Biochemist: Let's begin with the surface the binder covers. It is one face of a target helix plus a few residues from a neighbouring strand, with a greasy patch in the middle and acidic side chains around it. The target is a HicB family protein from Candidatus Atribacteria bacterium HGW-Atribacteria-1, and the binder is a nanobody.
Target sequence: MKKEMIYIILTYMINKEDKMFFAHCPELDIASQGETVEEANNNLKDAVILYLDTIEELGTREEIFKKRNIKIYHYKPKPTSRKINMPKSYNNFPFITQQAMSIT
Starting nanobody sequence: QVQLQESGGGLVQAGGSLRLSCAASGSTSNIYATGWYRQAPGKEREFVAAILKSGTTMYADSVKGRFTISRDNAKNTVYLQMNSLKPEDTAVYYCAVHFRGPYRYRYWGQGTQVTVSS

The two are predicted to dock like this:
């Protein structure tokens, strides 16, 4: 049986405050933190994956995506390659990236 | 093998507070996340809040600003502090633990009743 592949595009925003890094996914309103950029980003990704698995299992995913205006793609989309509201340097904050996520 | 024990439910007037506890015992070292869920009569079970091993917290929109999830690692216990309770918060509250692995499955507690009177 073929598995239908569906995707969404998520935004990962990382800010620095003092010695800590804060990561935010605005589409899902999920935030995390870490002592490095990599740690904050990975903690956010782990939280996003857990949340997406949860709403699928509970059967609430479609309602939440409609409420939050999250578009579902039936093919792998090409998200914006440039960083939104981010300077040209890796060391300048906030860092903003977009990622296509398979949610099947 | 892990065992979960929820506690702290009860009857409370609107505007009041309760603190739920989820104590885990047994094979707890591989717990990736602990969450609270609730189910009102005639409704489907819904997500309330979760805390990950990293300390990252997540909340459903309906409880943000009123509920706080926290963890005491020494006691293997996760708490849900529920403030400004409303009649619509009335439900059976379930604790669940999530294990990292190929299937990323979870185990559920027995549930504890929370009833908020107007």
């Amino acid at each position: 049986m073929k598995k239908e592949m569906i995707y969404i595009i998520l935004t990962y925003m990382i800010n620095k405050e003092d010695k800590m890094f804060f990561a935010h996914c605005p589409e899902l309103d999920i935030a995390s933190q870490g002592e490095t950029v990599e740690e904050a980003n990975n903690n956010l990704k782990d939280a996003v994956i857990l949340y997406l698995d949860t709403i699928e299992e509970l059967g609430t995913r479609e309602e939440i995506f409609k409420k939050r205006n999250i578009k579902i793609y039936h093919y792998k989309p090409k998200p914006t390659s440039r960083k939104i509201n981010m300077p040209k340097s890796y060391n300048n904050f906030p860092f903003i990236t977009q990622q296509a996520m398979s949610i099947t | 093998q892990v065992q979960l024990q929820e506690s702290g439910g009860g009857l409370v007037q609107a505007g009041g507070s309760l603190r739920l506890s989820c104590a885990a015992s047994g094979s707890t070292s591989n717990i990736y996340a602990t969450g609270w869920y609730r189910q009102a009569p005639g409704k489907e079970r819904e997500f309330v809040a979760a805390i990950l091993k990293s300390g990252t917290t997540m909340y459903a929109d309906s409880v943000k600003g009123r509920f706080t999830i926290s963890r005491d690692n020494a006691k293997n216990t996760v708490y849900l502090q529920m403030n400004s309770l409303k009649p619509e918060d009335t439900a059976v509250y379930y604790c669940a633990v999530h294990f990292r692995g190929p299937y990323r499955y979870r185990y559920w507690g027995q549930g504890t009743q929370v009833t908020v009177s107007s």
Numbering simply runs along each chain. What should a reader know before we change anything?

Structural biologist: That everything here, poses and outcomes alike, is computed; nothing has been measured at the bench. In the starting model, the greasy patch is the target's Ala47, Leu50 and Tyr51, with Ile30 from the strand. The nanobody's Leu52 and Met58, both in CDR2, rest against it. Around it, the nanobody's Arg100, Arg104 and Arg106, all in CDR3, form salt bridges with the target's Asp46, Asp53 and Glu57. This design is our first incumbent.

Biochemist: The first step is Met58Asp, in CDR2. How does a carboxylate fare there?

Structural biologist: The swap is predicted to diminish binding greatly, so the incumbent stays. Met58 lies against the target's Ile30, Ala47 and Leu50. With Asp58, the model finds no placement it can trust, so no new contacts can be read. The likely reason is that a charged side chain is a poor substitute for a greasy one on a nonpolar patch.

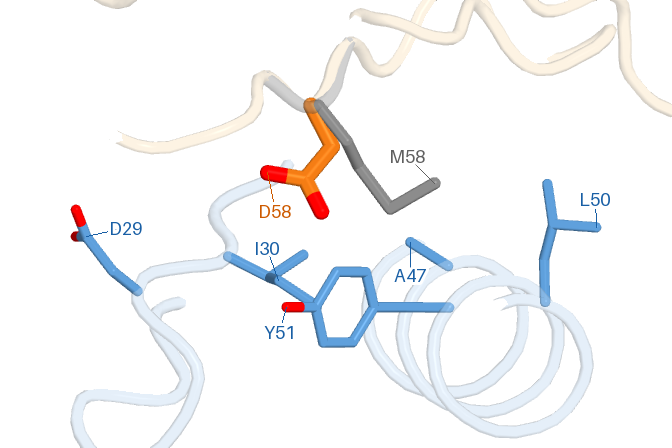
Met58Asp in close-up, laid onto the earlier design's pose, with the old side chain gray, the new one orange and the target's Asp29, Ile30, Ala47, Leu50 and Tyr51 blue. Throughout, dashed lines are the polar contacts of just the one model drawn; the text counts only contacts that most of the models share.

Biochemist: Next is Leu52Asp, also in CDR2 and tried on the same incumbent.

Structural biologist: This one, too, is predicted to impair binding by a large margin, and it is dropped. Leu52 touches the target's Asp46, Ala47 and Leu50, and the Asp52 version has no dependable pose. Asp52 would give up greasy contact and bring a negative charge towards the target's own Asp46, which probably hurts.

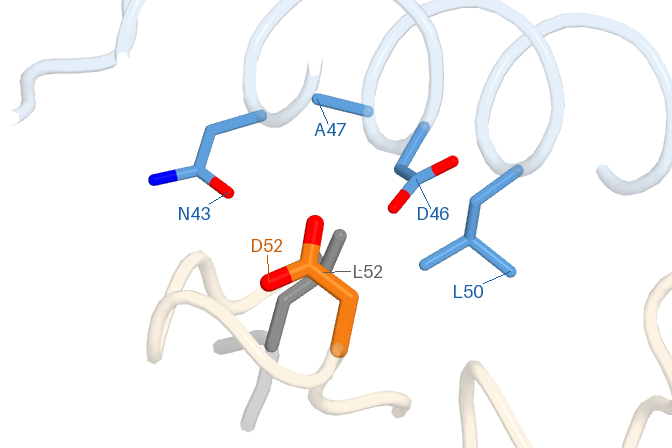
Leu52Asp in close-up, with the target's Asn43, Asp46, Ala47 and Leu50.

Biochemist: The following step moves to CDR3 with Tyr103Arg. The target is acidic around here, so does another positive charge matter?

Structural biologist: It is predicted to leave binding about the same, and the incumbent stays. Tyr103 has no lasting contact with the target, and neither does Arg103. A side chain that doesn't reach the target probably has little say, whatever its charge.

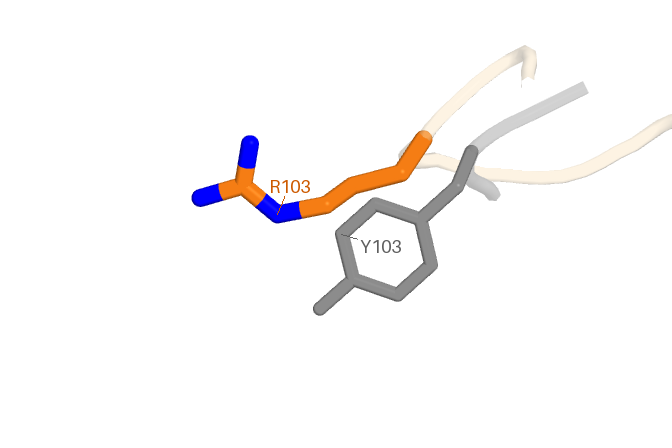
Tyr103Arg in close-up, where no target residue is close enough to be drawn.

Biochemist: Now three swaps at once: Thr56Ser/Met58Asn/Arg104Asp. Two are in CDR2 and the third is in CDR3.

Structural biologist: Together they are predicted to diminish binding severely, so none is kept. Beforehand, Thr56 touches the target's Ser32, Met58 covers the greasy patch and Arg104 pairs with the target's Asp53. Afterwards the pose is unreliable. Asp104 would set like charge against Asp53, and Asn58 is more polar than Met58, so either could contribute, but this step can't divide the blame.

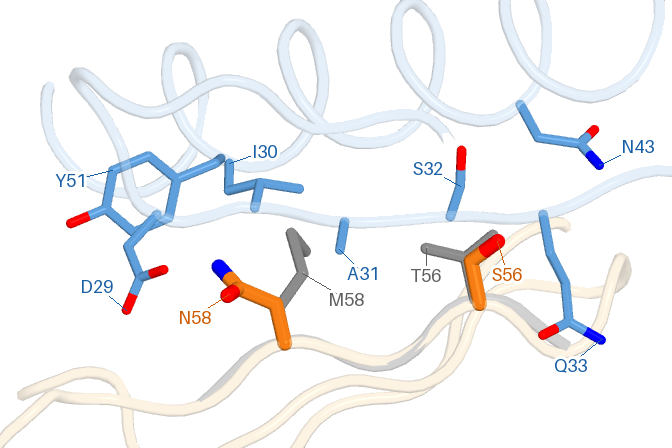
Met58Asn and Thr56Ser in close-up, laid onto the earlier design's pose, with the target's Asp29, Ile30, Ala31, Ser32, Gln33, Asn43 and Tyr51.

Biochemist: Back to position 58 alone, with Met58Leu.

Structural biologist: That swap is predicted to improve binding, and it is carried forward. Leu58 touches the same three target residues as Met58 did: Ile30, Ala47 and Leu50. Elsewhere, the nanobody's Arg106 loses a hydrogen bond to the target's Thr54. The listed contacts therefore don't explain the gain; they show only that a greasy side chain still fills the spot.

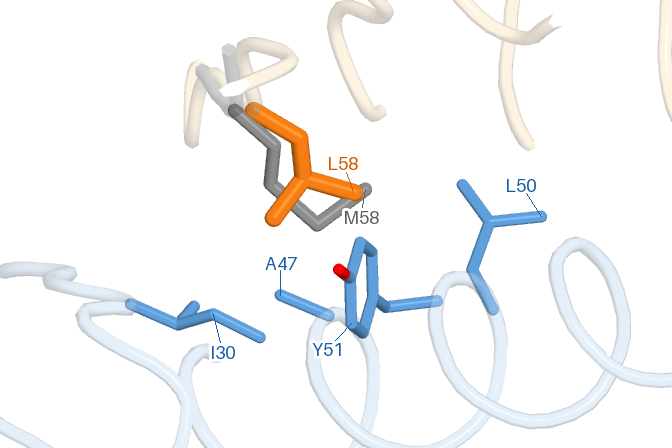
Met58Leu in close-up, with the target's Ile30, Ala47, Leu50 and Tyr51.

Biochemist: With Leu58 in the incumbent, the next step is Ala50Trp, at the start of CDR2. It replaces a very small side chain with a very large one.

Structural biologist: On its own, it is predicted to impair binding heavily, and the incumbent stands. Ala50 only grazes the target's Leu50, whereas Trp50 reaches Leu50, Tyr51 and Thr54. Even so, the nanobody's Phe47 loses Thr54 and its Leu58 loses the target's Leu50. The big ring may be crowding its neighbours, so the new contacts come at the expense of old ones.

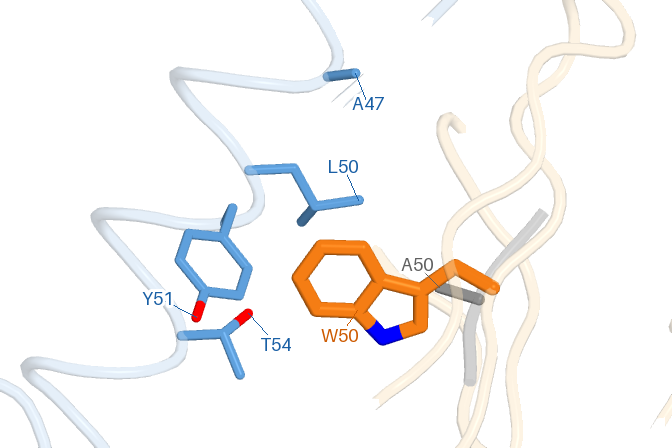
Ala50Trp in close-up, with the target's Ala47, Leu50, Tyr51 and Thr54.

Biochemist: The same tryptophan returns with company: Tyr32Phe/Ala50Trp/His98Tyr. Position 32 is in CDR1 and position 98 in CDR3.

Structural biologist: As a set, these swaps are predicted to boost binding, and all three join the incumbent. Trp50 now touches the target's Leu50 and hydrogen-bonds to Thr54. Phe32 keeps Tyr32's contact with Asp46 but not the one with Leu50, while Tyr98 stays on Leu50, as His98 did. The nanobody's Arg106 also gains a salt bridge with the target's Asp53. Since Trp50 alone did badly, its value seems to depend on one or both partners, though we can't tell which.

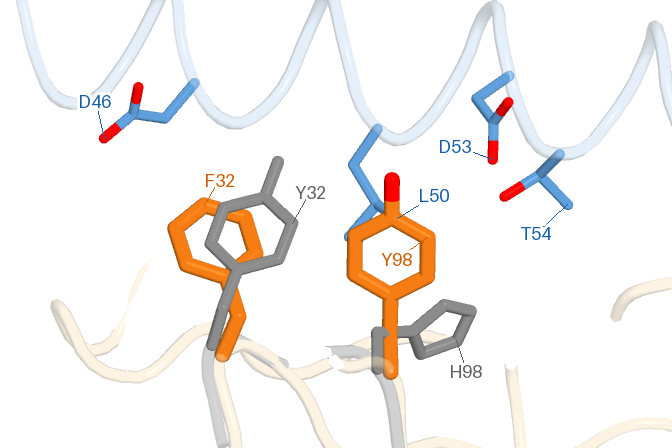
His98Tyr and Tyr32Phe in close-up, with the target's Asp46, Leu50, Asp53 and Thr54.

Biochemist: Next comes Thr56Ile in CDR2, facing the strand.

Structural biologist: It is predicted to diminish binding a great deal, and Thr56 remains. Ile56 still touches the target's Ser32, but the whole pose shifts. The nanobody's Tyr37 lets go of the target's Leu58, and the nanobody's Leu58 lets go of Ile30, while Phe32 and Trp50 pick up other contacts. A bulkier, wholly nonpolar side chain may sit less well beside a polar serine.

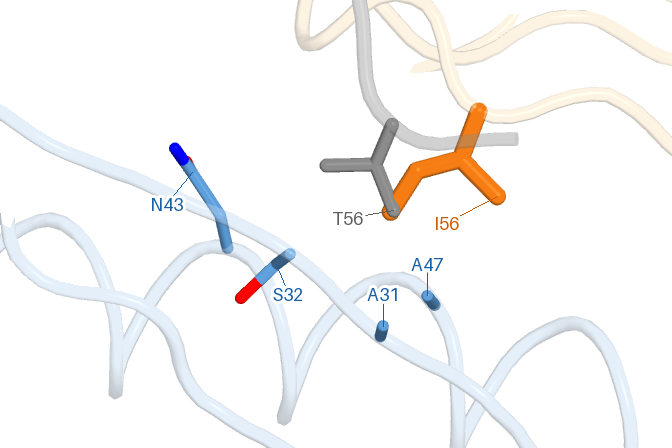
Thr56Ile in close-up, with the target's Ala31, Ser32, Asn43 and Ala47.

Biochemist: Then Trp50Leu, which keeps position 50 greasy but removes the aromatic ring.

Structural biologist: The swap is predicted to impair binding badly, and the incumbent keeps Trp50. That tryptophan touches the target's Leu50 and hydrogen-bonds to Thr54; with Leu50 in the nanobody, no pose is reliable. Leucine is smaller and can't form a side-chain hydrogen bond, so being greasy is apparently not enough here.

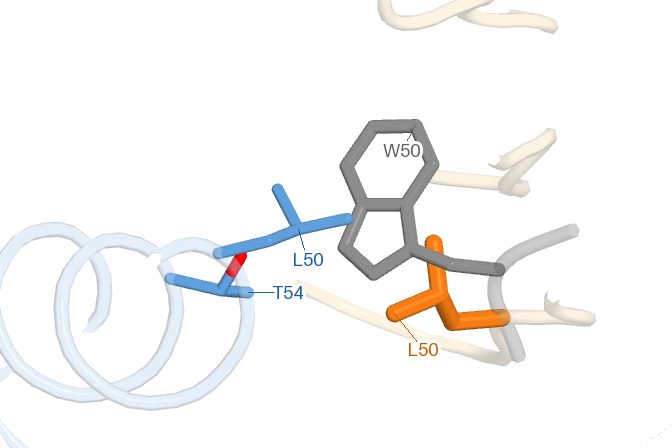
Trp50Leu in close-up, with the target's Leu50 and Thr54.

Biochemist: Another triple follows: Trp50Lys/Leu58Ile/Tyr98Arg. That puts two positive charges at the centre, plus a change of shape at 58.

Structural biologist: The combination is predicted to diminish binding strongly, and it goes no further. In the incumbent, all three positions lie on the target's Leu50, and Trp50 also bonds to Thr54. The triple has no trustworthy pose. Charged lysine and arginine probably suit a leucine poorly, but as it stands the result belongs to all three swaps.

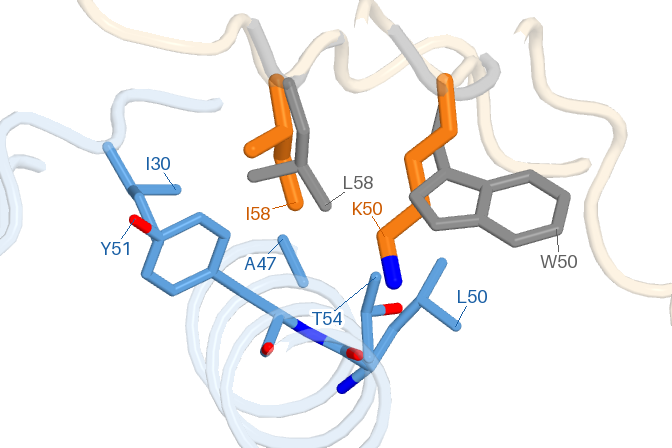
Leu58Ile and Trp50Lys in close-up, laid onto the earlier design's pose, with the target's Ile30, Ala47, Leu50, Tyr51 and Thr54.

Biochemist: Now Arg104His in CDR3, at the arginine that pairs with the target's Asp53.

Structural biologist: It is predicted to impair binding by a wide margin, so Arg104 stays. His104 gives up the salt bridge, hydrogen-bonds to the target's Asp46 and touches Ile49. The pose moves as well, and the nanobody's Leu52 loses Asp46. The loss may owe more to that rearrangement than to the missing charge pair.

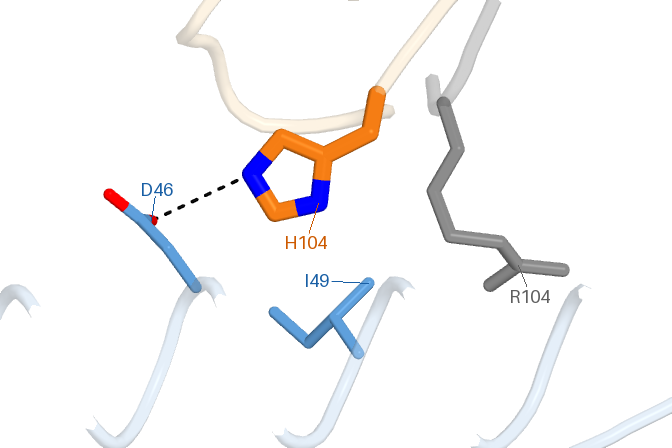
Arg104His in close-up, with the old binder laid onto the new pose and the target's Asp46 and Ile49.

Biochemist: The same position again, this time Arg104Asn: polar, shorter and uncharged.

Structural biologist: Again binding is predicted to diminish greatly, and the incumbent is unchanged. Asn104 makes only marginal contact with the target's Ile49 and Asp53. The pose shifts here too: the nanobody's Leu52 loses the target's Leu50, and its Tyr37 loses the target's Leu58. As with histidine, the damage appears to spread well beyond one side chain.

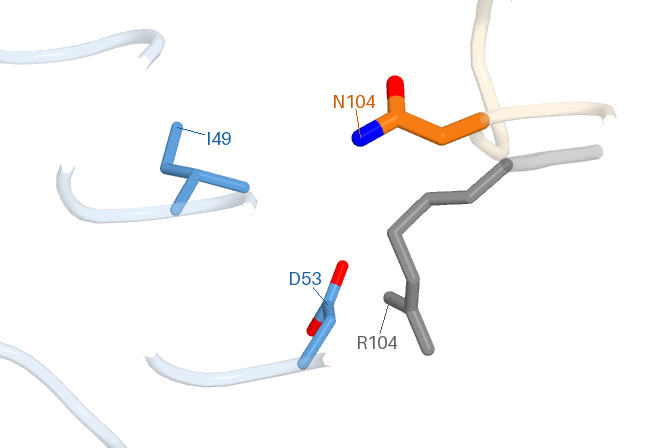
Arg104Asn in close-up, with the old binder laid onto the new pose and the target's Ile49 and Asp53.

Biochemist: Next, Ala33Val/Arg100Lys/Arg104Asp, one swap in CDR1 and two in CDR3.

Structural biologist: Together they are predicted to impair binding severely, and none is adopted. Ala33 barely meets the target's Leu50, Arg100 pairs with Asp46, and Arg104 pairs with Asp53. The new version has no dependable pose. Lys100 keeps its positive charge, while Asp104 would face Asp53 with like charge, which makes it a plausible culprit but not a proven one.

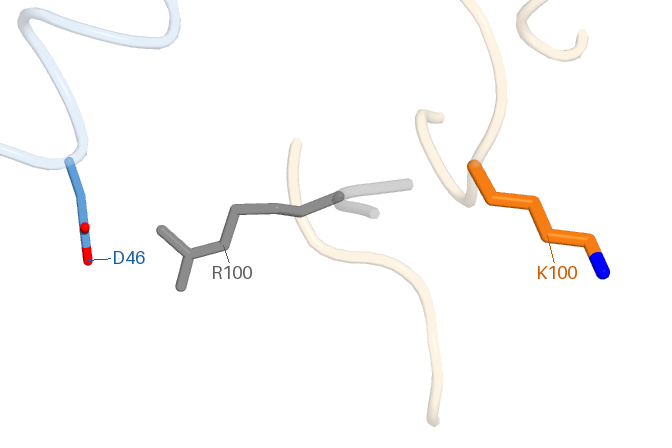
Arg100Lys in close-up, laid onto the earlier design's pose, with the target's Asp46.

Biochemist: Leu58Ile now comes by itself, having appeared earlier only inside a triple.

Structural biologist: Alone, it is predicted to improve binding, and Ile58 enters the incumbent. It keeps the target's Ala47, Leu50 and Tyr51 but loses Ile30, so the contact list doesn't account for the gain. It does suggest that the earlier triple failed because of Trp50Lys, Tyr98Arg or both, rather than Ile58.

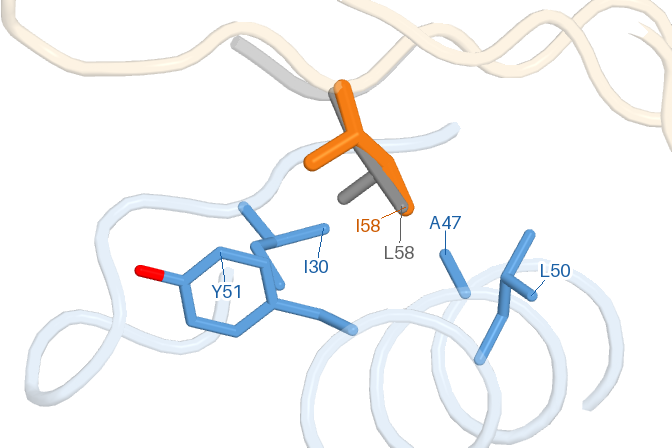
Leu58Ile in close-up, with the target's Ile30, Ala47, Leu50 and Tyr51.

Biochemist: With Ile58 in place, position 104 is tested once more, as Arg104Ser.

Structural biologist: This swap is predicted to make almost no difference to binding, and Arg104 is retained. Arg104 touches the target's Asp53 and pairs with it; Ser104 has no lasting contact at all. So the salt bridge looks dispensable in this background. Why serine is tolerated when histidine and asparagine were not, the contacts don't say, though those two were tried with Leu58 in place.

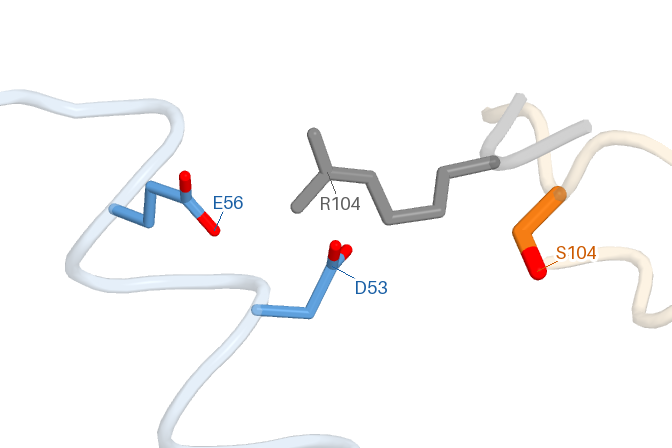
Arg104Ser in close-up, with the target's Asp53 and Glu56.

Biochemist: And Trp50Asn, a small polar side chain in place of the tryptophan?

Structural biologist: It is predicted to diminish binding sharply, so Trp50 holds its place. Asn50 still touches the target's Leu50 but loses the hydrogen bond to Thr54, and the nanobody's Ile58 loses its own contact with Leu50. Asparagine is probably too small to fill the tryptophan's space.

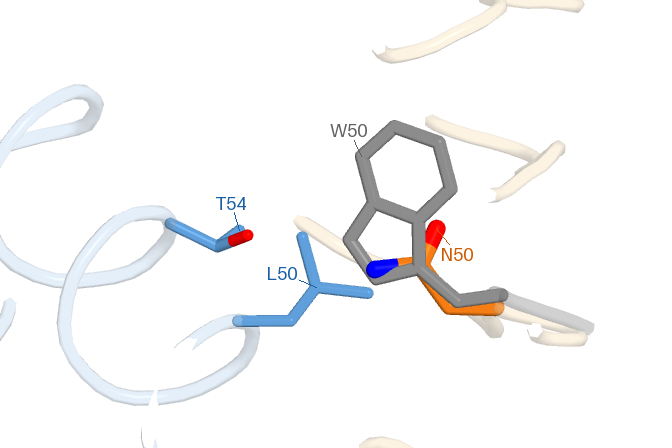
Trp50Asn in close-up, with the target's Leu50 and Thr54.

Biochemist: That completes the steps, so the incumbent is the overall best. It carries Tyr32Phe/Ala50Trp/Met58Ile/His98Tyr relative to the start.
Final nanobody sequence: QVQLQESGGGLVQAGGSLRLSCAASGSTSNIFATGWYRQAPGKEREFVAWILKSGTTIYADSVKGRFTISRDNAKNTVYLQMNSLKPEDTAVYYCAVYFRGPYRYRYWGQGTQVTVSS

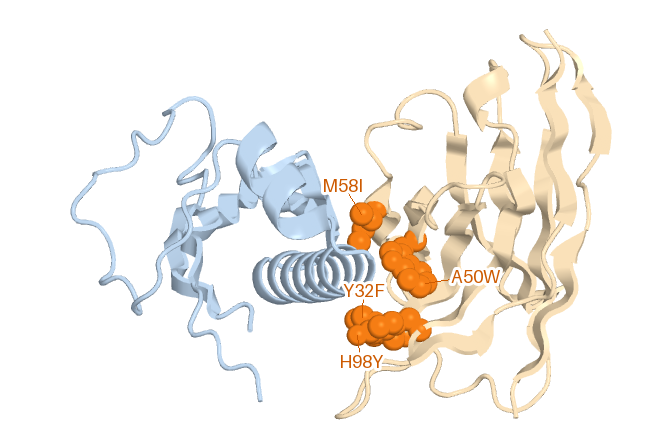
The whole final complex, with the target pale blue, the nanobody pale orange and the side chains that differ from the start shown as orange spheres.

Biochemist: How does it compare with the start, and what does this target want from a binder?

Structural biologist: It is predicted to bind far better than the start, in a confidently modelled pose, though whether it really binds is unknown. The predictions favor a greasy centre. Position 58 wants a nonpolar side chain: leucine improved on methionine, and isoleucine on leucine, while aspartate did badly. Position 52 should stay nonpolar too, since leucine lies on the target's Ala47 and Leu50 and aspartate failed there.

Biochemist: And position 50?

Structural biologist: There the predictions favor tryptophan, but only in the right company. It failed alone and succeeded alongside Phe32 and Tyr98, whose separate contributions are unknown. Once it is in place, leucine and asparagine are both poor replacements. At position 56, keep threonine against the target's Ser32, because isoleucine disturbed the pose.

Biochemist: What about the charged rim?

Structural biologist: Positive side chains suit it. In the final model, Arg100 pairs with the target's Asp46, Arg106 with Glu57 and Lys64 with Asp29, although none of these was tested alone. Arg104 pairs with Asp53, yet serine does about as well, while histidine and asparagine do not. Position 103 doesn't reach the target and looks free to vary. Above all, avoid negative charge on the greasy patch, and be wary of it facing the target's acids: both swaps to Asp104 failed, though always in company.